# Nanobody design against an Artemisia annua X8 domain-containing protein

Target, the X8 domain-containing protein from Artemisia annua (possibly a single domain of it): MIIEQDKRWCVSRSQTPASKLQQVLDNVCARLDCKEILPGGSCYAPNNYINHGSYAIDLDYRVNNVCDASYATITNKDPSFETCVYP

Starting nanobody, numbered sequentially along the chain: QVQLVETGGGLVQAGGSLRLSCAASGNTFSSYIMGWYRQAPGKQRELVAAILPAGATYYADSVQGRFTISRDNAKNAVYLQMNSLTPEDTAVYFCNADIRSDSGDDGGEEYWGQGTQVTVSS

Backbone model:
């Protein structure tokens, strides 16, 4: 079987609590550029923890190669959607 | 429910300064993403500055180095200090408060003030 792309992303698990995603957002967005998940940004909508948390998790994964399996998971399916392009 | 009231707008000469204030009502102010947006006639509303609950700040390129956003959680207030104003800064400035939904299917809640006019004359 041929895999169509080799790139990986790190995104939130569906059951990760909002309180955990808030902690992740606070940590990542203090260190890395989260403008895309602010109002007016290409990844802002929908304004919920799973979407914004997954973006921040993937940003940290792209920059620092960090993907913590306790709240996130690696995927080879591009999570980008509409105007939102995941790094 | 959150209500936002902006004050501090007005007429100012180019090169001048203004300080905008936004008073927020309601609980849990410290957990909101707060922001200032502006809309000039015939243009789309654009982000000017945002401040996250943990204190990280973001600025539009056009205002970087001239504007400063800050928050005072004890007073439920957010501020925008605007220095070195130019006529291109003329717009209605809106305060925004943003709360994320913890549902994966929904967006959260956005609250907007009524806006305050800033006019910079040449």
């Amino acid at each position: 079987m041929i895999i169509e792309q080799d790139k990986r992303w790190c995104v939130s698990r569906s059951q990760t609590p909002a309180s955990k995603l808030q902690q992740v957002l606070d940590n990542v967005c203090a260190r890395l550029d989260c403008k895309e998940i602010l109002p007016g940004g290409s990844c802002y909508a929908p304004n919920n923890y799973i979407n914004h948390g997954s973006y921040a998790i993937d940003l940290d994964y792209r920059v620092n190669n960090v993907c913590d399996a306790s709240y996130a998971t690696i995927t080879n399916k591009d999570p980008s959607f509409e105007t939102c392009v995941y790094p | 429910q959150v209500q936002l009231v902006e004050t501090g707008g007005g007429l100012v000469q180019a090169g001048g300064s203004l300080r905008l204030s936004c008073a927020a009502s309601g609980n849990t102010f410290s957990s909101y993403i707060m922001g200032w947006y502006r809309q000039a006639p015939g243009k789309q509303r654009e982000l000017v500055a945002a401040i996250l609950p943990a204190g990280a700040t973001y600025y539009a390129d056009s205002v970087q180095g001239r504007f400063t956003i800050s928050r005072d959680n004890a007073k439920n207030a957010v501020y925008l200090q605007m220095n070195s104003l130019t006529p291109e800064d003329t717009a209605v400035y809106f305060c925004n408060a943003d709360i994320r939904s913890d549902s994966g299917d929904d967006g959260g809640e956005e609250y907007w003030g009524q806006g305050t006019q800033v006019t910079v004359s040449s």

All structures and binding effects described here were computed rather than measured, and should be read as predictions.

## CDR2 and the helix around target Cys29

The first candidate made one change to the binder, L52F, and the predicted outcome for binding was an improvement. Leu52 in CDR2 had rested against target Cys29, and Phe52 kept that contact. Nearby, binder Leu47 met target Leu38 and binder Ala56 met target Ala30, while Asp106 in CDR3 reached target Pro46. Binder Tyr58 gave up its hydrogen bonds to the backbone of target Cys29 and Cys34. The broader ring may have covered this nonpolar patch well enough to offset that loss. L52F became the running best.

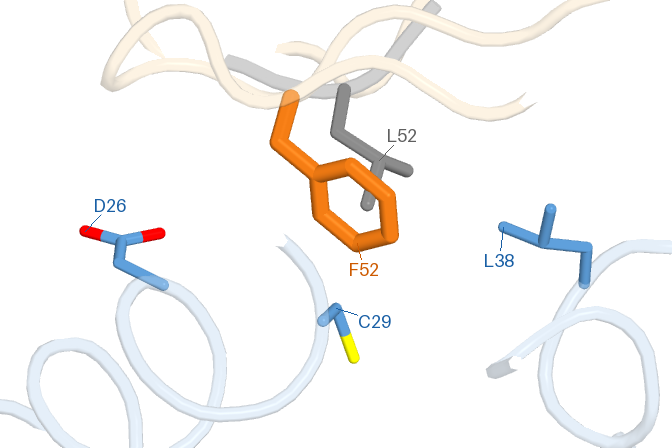
L52F is shown with target Asp26, Cys29 and Leu38, with the old side chain in gray, the new one in orange and target residues in blue. These views use one predicted model apiece and draw its polar contacts as dashes; some don't hold up in repeat predictions, and the text doesn't count them.

Variant A54F had lower predicted affinity than the running best. Binder Ala54 had touched target Asp26 on the same helix, and so did Phe54. Binder Phe52 and Tyr58 gained contact with target Leu38, but framework Trp112 came away from target Pro39. A large nonpolar ring was probably a poor neighbor for a carboxylate, and Ala54 was kept.

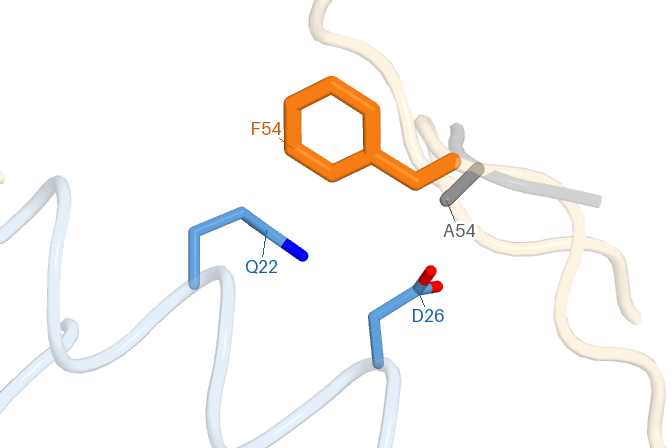
A54F is shown with target Gln22 and Asp26.

## CDR3 and the loop from target Pro39 to Asn48

The next candidate, G104P, was a predicted regression from the running best. Binder Gly104 had only grazed target Asn48, whereas proline lay against target Ile50. Binder Asp106 gained a backbone hydrogen bond to target Asn48, but Asp105 lost one, and binder Asp98 and Asp102 left target Pro39 and Tyr49, respectively. Proline restricts the backbone, and here it may have bought its contact at the expense of the surrounding loop. The edit was not adopted.

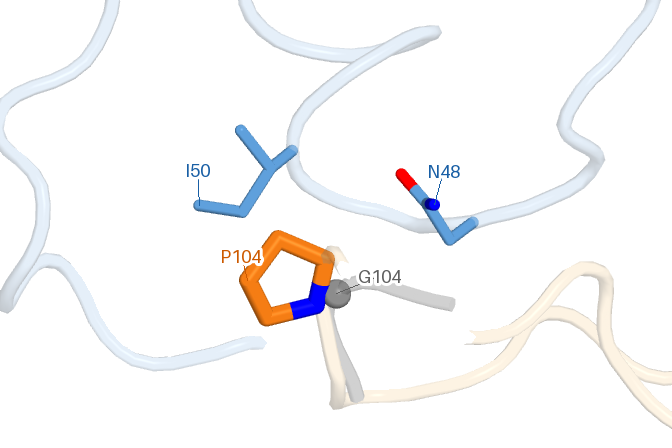
G104P is shown with target Asn48 and Ile50.

In the computational screen, G108L was predicted to weaken binding sharply. Binder Gly108 had lain along target Asn47, within backbone hydrogen-bonding reach. With leucine, no reliable binding arrangement emerged. The position may lack room for a side chain or need a backbone shape that glycine adopts most easily, so glycine stayed.

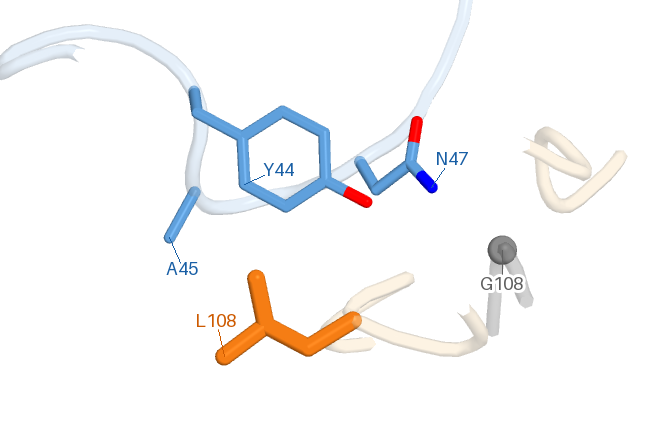
The G108L variant is laid onto the earlier design's pose, with target Tyr44, Ala45 and Asn47.

The D106L variant's modeled binding underperformed the running best. Binder Asp106 had sat against target Pro46 and hydrogen-bonded to the backbone of target Asn47. Leucine did neither, making only a backbone hydrogen bond to target Asn48. Binder Asp98, Asp102 and Asp105 also lost contacts, and added CDR2 packing on target Leu38 did not make up the difference.

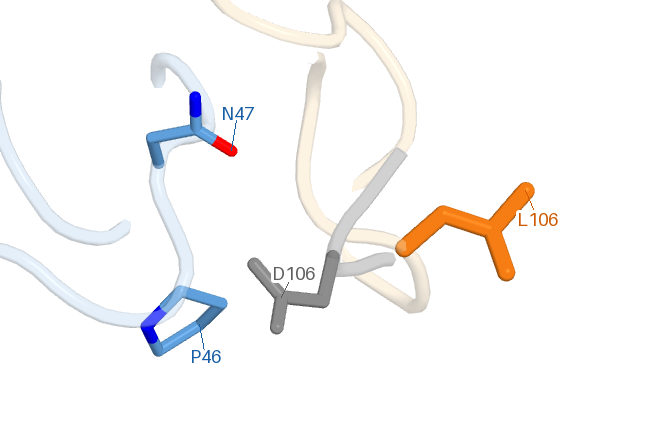
D106L is shown with target Pro46 and Asn47.

In the model, D106F appeared to leave the binder worse at binding the target. Like leucine, phenylalanine traded the contacts with target Pro46 and Asn47 for a backbone bond to Asn48. Binder Arg100 gained a hydrogen bond to target Gln22, but binder Asp98 and Asp105 again lost contacts. The two results suggested that a small polar side chain suited this exposed target backbone better than a hydrophobic one. Asp106 was retained.

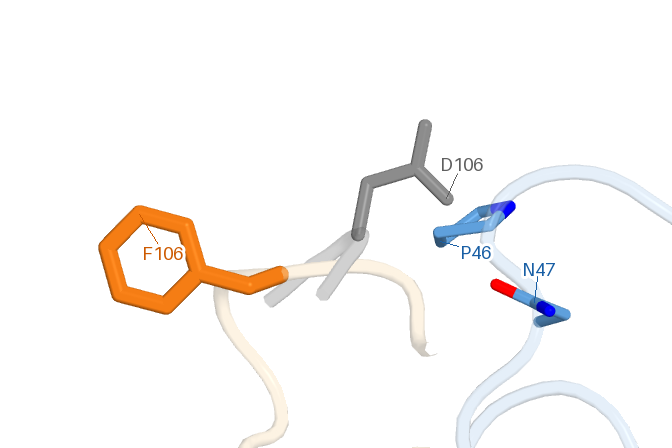
D106F is shown with target Pro46 and Asn47.

Another change, N96F, gave a decline in predicted binding. Binder Asn96, at the base of CDR3, had been at the edge of contact with target Pro39. Phenylalanine packed against it, and CDR2 gained contacts with target Leu38, although binder Asp102 left target Tyr49. Aromatic rings often pair well with proline, so the contacts did not readily explain the decline. Asn96 stayed.

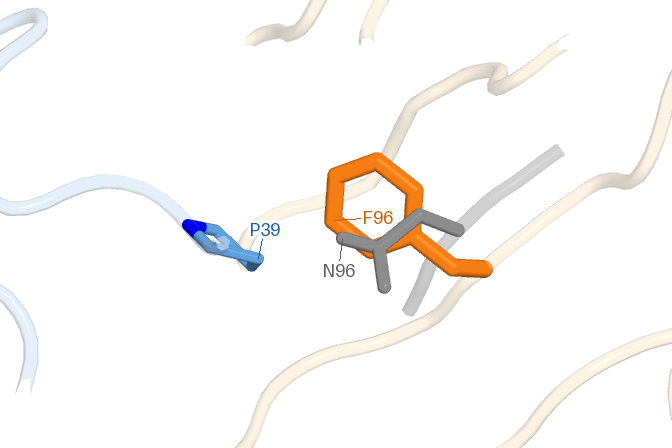
N96F is shown with target Pro39.

## The surface around target Tyr49, His52 and Cys29

Variant R100L had higher predicted affinity than the running best. Binder Arg100 had lain against target Leu25, Asn48, Tyr49 and His52, with a hydrogen bond to His52. Leucine lost that bond and the Leu25 contact, but kept the other packing and added target Asn47. Binder Ala50 and Phe52 settled against target Leu38, while binder Asp106 left target Pro46. A compact nonpolar side chain may have suited this partly aromatic site because it avoided burying a charge. The running best became L52F/R100L.

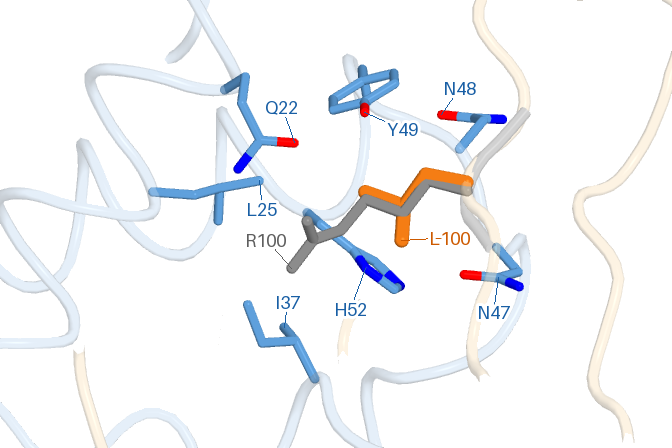
R100L is shown with target Leu25, Asn47, Asn48, Tyr49 and His52.

The reversion F52L was predicted to be a large regression from the running best. Binder Phe52 had by then spanned target Cys29 and Leu38, and restoring leucine left the complex without a dependable pose. Leu52 had supported an interface in the starting design, so the ring may have mattered more once Arg100 was gone. Phe52 remained.

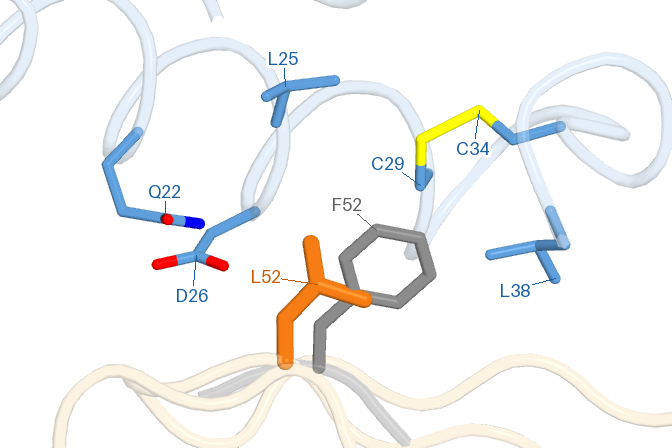
F52L is shown with target Leu25, Asp26, Cys29, Cys34 and Leu38.

## CDR3 backbone contacts and the CDR1 edge

In the screen, S101G was predicted to leave binding about unchanged. Binder Ser101 had formed backbone-to-backbone hydrogen bonds with target Asn47 and Tyr49, and had touched Asn48. Glycine preserved the bonds but dropped the Asn48 contact, and binder Asp102 left target Tyr49. The main chain seemed to do most of the work here. With no gain, Ser101 was kept.

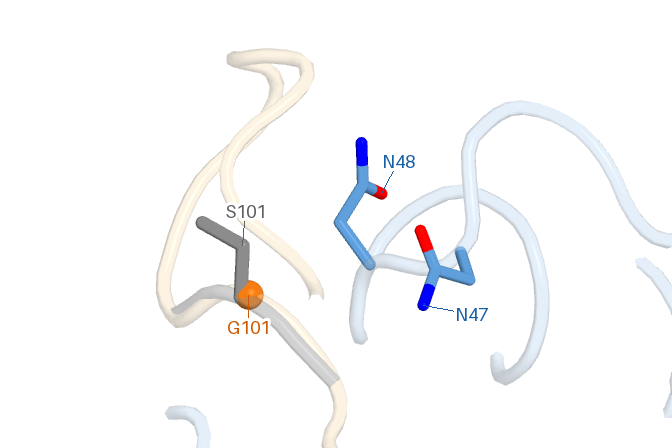
S101G is shown with target Asn47 and Asn48.

The S31G variant's predicted binding fell far short of the running best. Binder Ser31 in CDR1 had only brushed target Gln22, and glycine made no consistent contact, while binder Gly104 gained a backbone hydrogen bond to target Asn48. These small shifts did not explain so large a drop, though a more flexible CDR1 was one possibility. Ser31 stayed.

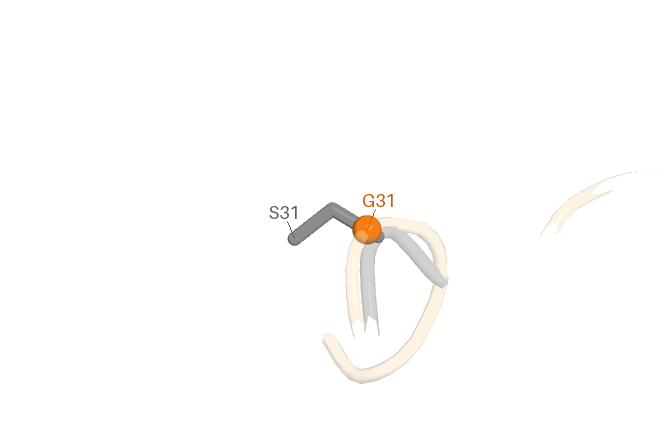
S31G is shown with no target residue near enough to be drawn.

In the model, G108S appeared to leave the binder much worse at binding the target. Binder Gly108 had only lightly touched target Asn47 in the running best, yet the serine variant could not be placed on the target with confidence. Since a small polar side chain fared as leucine had, glycine's backbone freedom or its lack of any side chain probably mattered. It was again retained.

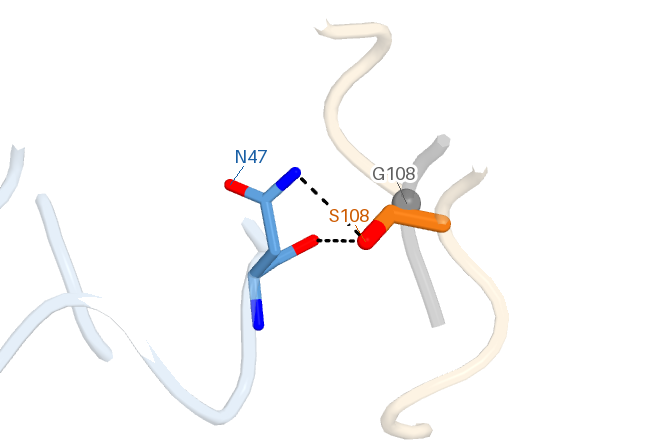
G108S is shown with target Asn47.

A further change, N96S, brought a predicted decline in binding. The shorter serine lost the marginal contact that binder Asn96 had made with target Pro39. Binder Ile99 also lost its backbone hydrogen bond to target Asn47, hinting that position 96 helped set the course of CDR3.

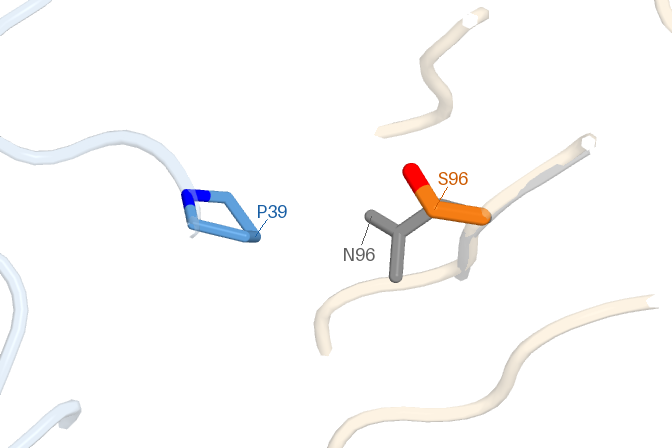
N96S is shown with target Pro39.

Variant N96P had lower computed affinity than the running best. Proline made no lasting target contact, and binder Trp112 came off target Pro39, although binder Asp106 regained target Pro46. Larger, smaller and more rigid replacements had all scored below asparagine, which may have supported the base of the loop through its particular size and polarity. Asn96 was kept.

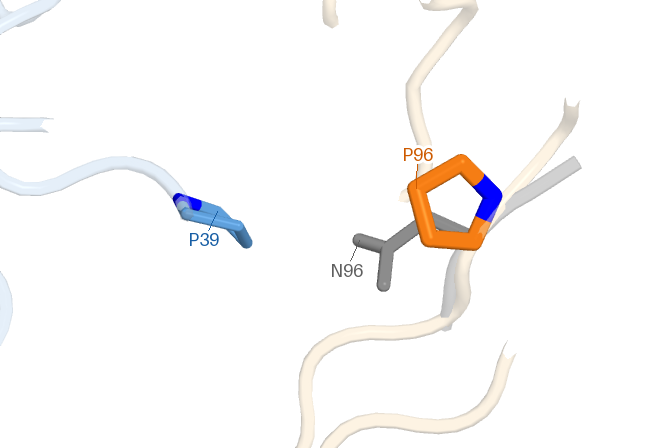
N96P is shown with target Pro39.

The S101F candidate was a large predicted regression from the running best. Binder Ser101 had held its backbone against target Asn47 and Tyr49, and with phenylalanine no credible complex was found. Because glycine had been tolerated, the likely cause was a ring too bulky for that close approach. Ser101 remained.

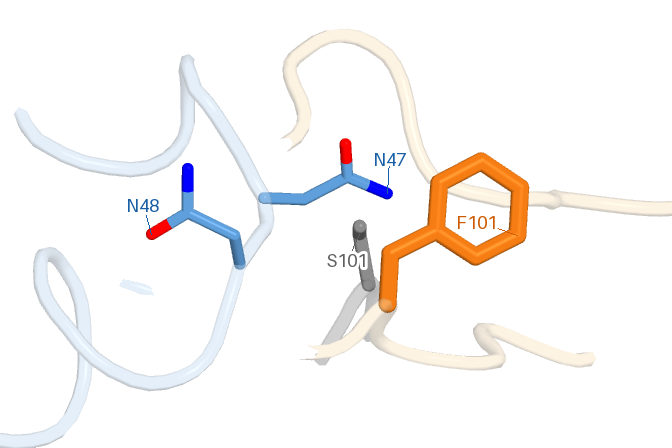
S101F is shown with target Asn47 and Asn48.

Screened on the L52F/R100L background, G104P was predicted to strengthen binding. Binder Gly104 had made no stable target contact, whereas proline packed against target Ile50 and formed a backbone hydrogen bond to Asn48. The backbones of binder Ser103 and Asp106 also bonded to target Asn48, and that of Gly108 to target Asn47, though binder Asp102 left target Tyr49.

The same edit had lowered predicted binding earlier, and the only sequence difference was Leu100 in place of Arg100. With leucine there, proline may have stiffened the loop in a shape that matched the target. G104P was carried forward.

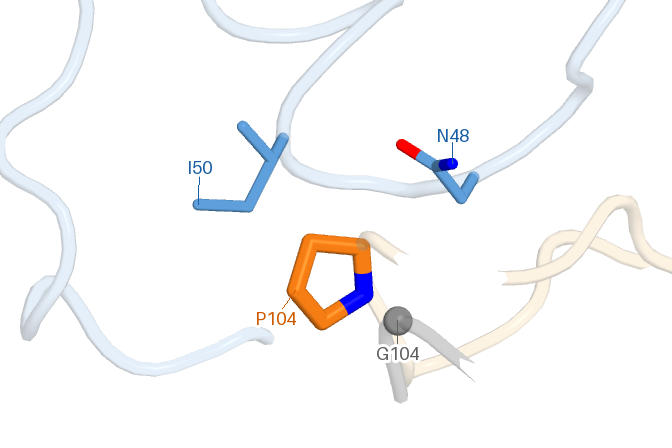
G104P is shown with target Asn48 and Ile50.

## What the predictions favor for this target

The best design overall was L52F/R100L/G104P, with a confidently modeled interface and predicted binding far better than that of the start.

Its sequence: QVQLVETGGGLVQAGGSLRLSCAASGNTFSSYIMGWYRQAPGKQRELVAAIFPAGATYYADSVQGRFTISRDNAKNAVYLQMNSLTPEDTAVYFCNADILSDSPDDGGEEYWGQGTQVTVSS

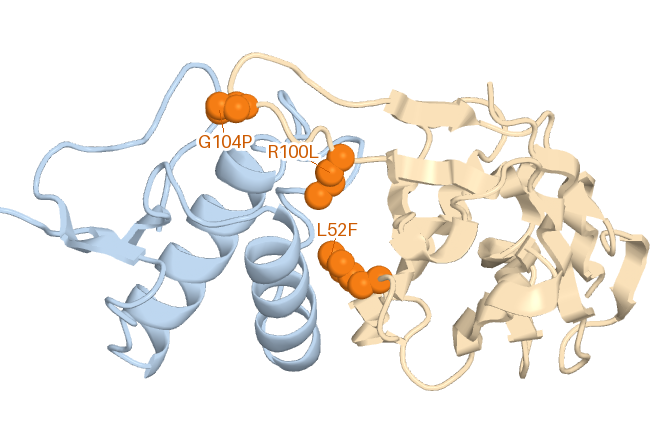
The whole final complex is shown with the target in pale blue, the binder in pale orange and the side chains that differ from the start as orange spheres.

The predictions favored nonpolar packing at selected sites. Binder position 52 did best with an aromatic ring across target Cys29 and Leu38, and position 100 with leucine against target Tyr49 and His52. Proline at binder position 104, beside target Ile50, helped only with Leu100 present. Binder Leu47, Ala50 and Tyr58 also covered target Leu38, binder Tyr37 and Trp112 met target Pro39, and binder Asp98 and Glu110 hydrogen-bonded to target Tyr44, though none of these binder positions was edited.

Along target Asn47 to Tyr49, the models favored a close-fitting, hydrogen-bonded CDR3 backbone, with serine or glycine at binder position 101, aspartate at 106 and glycine at 108. They disfavored bulky hydrophobic side chains at binder positions 54, 101 and 106, and every replacement tried for binder Ser31, Asn96 and Gly108, even where those residues hardly touched the target.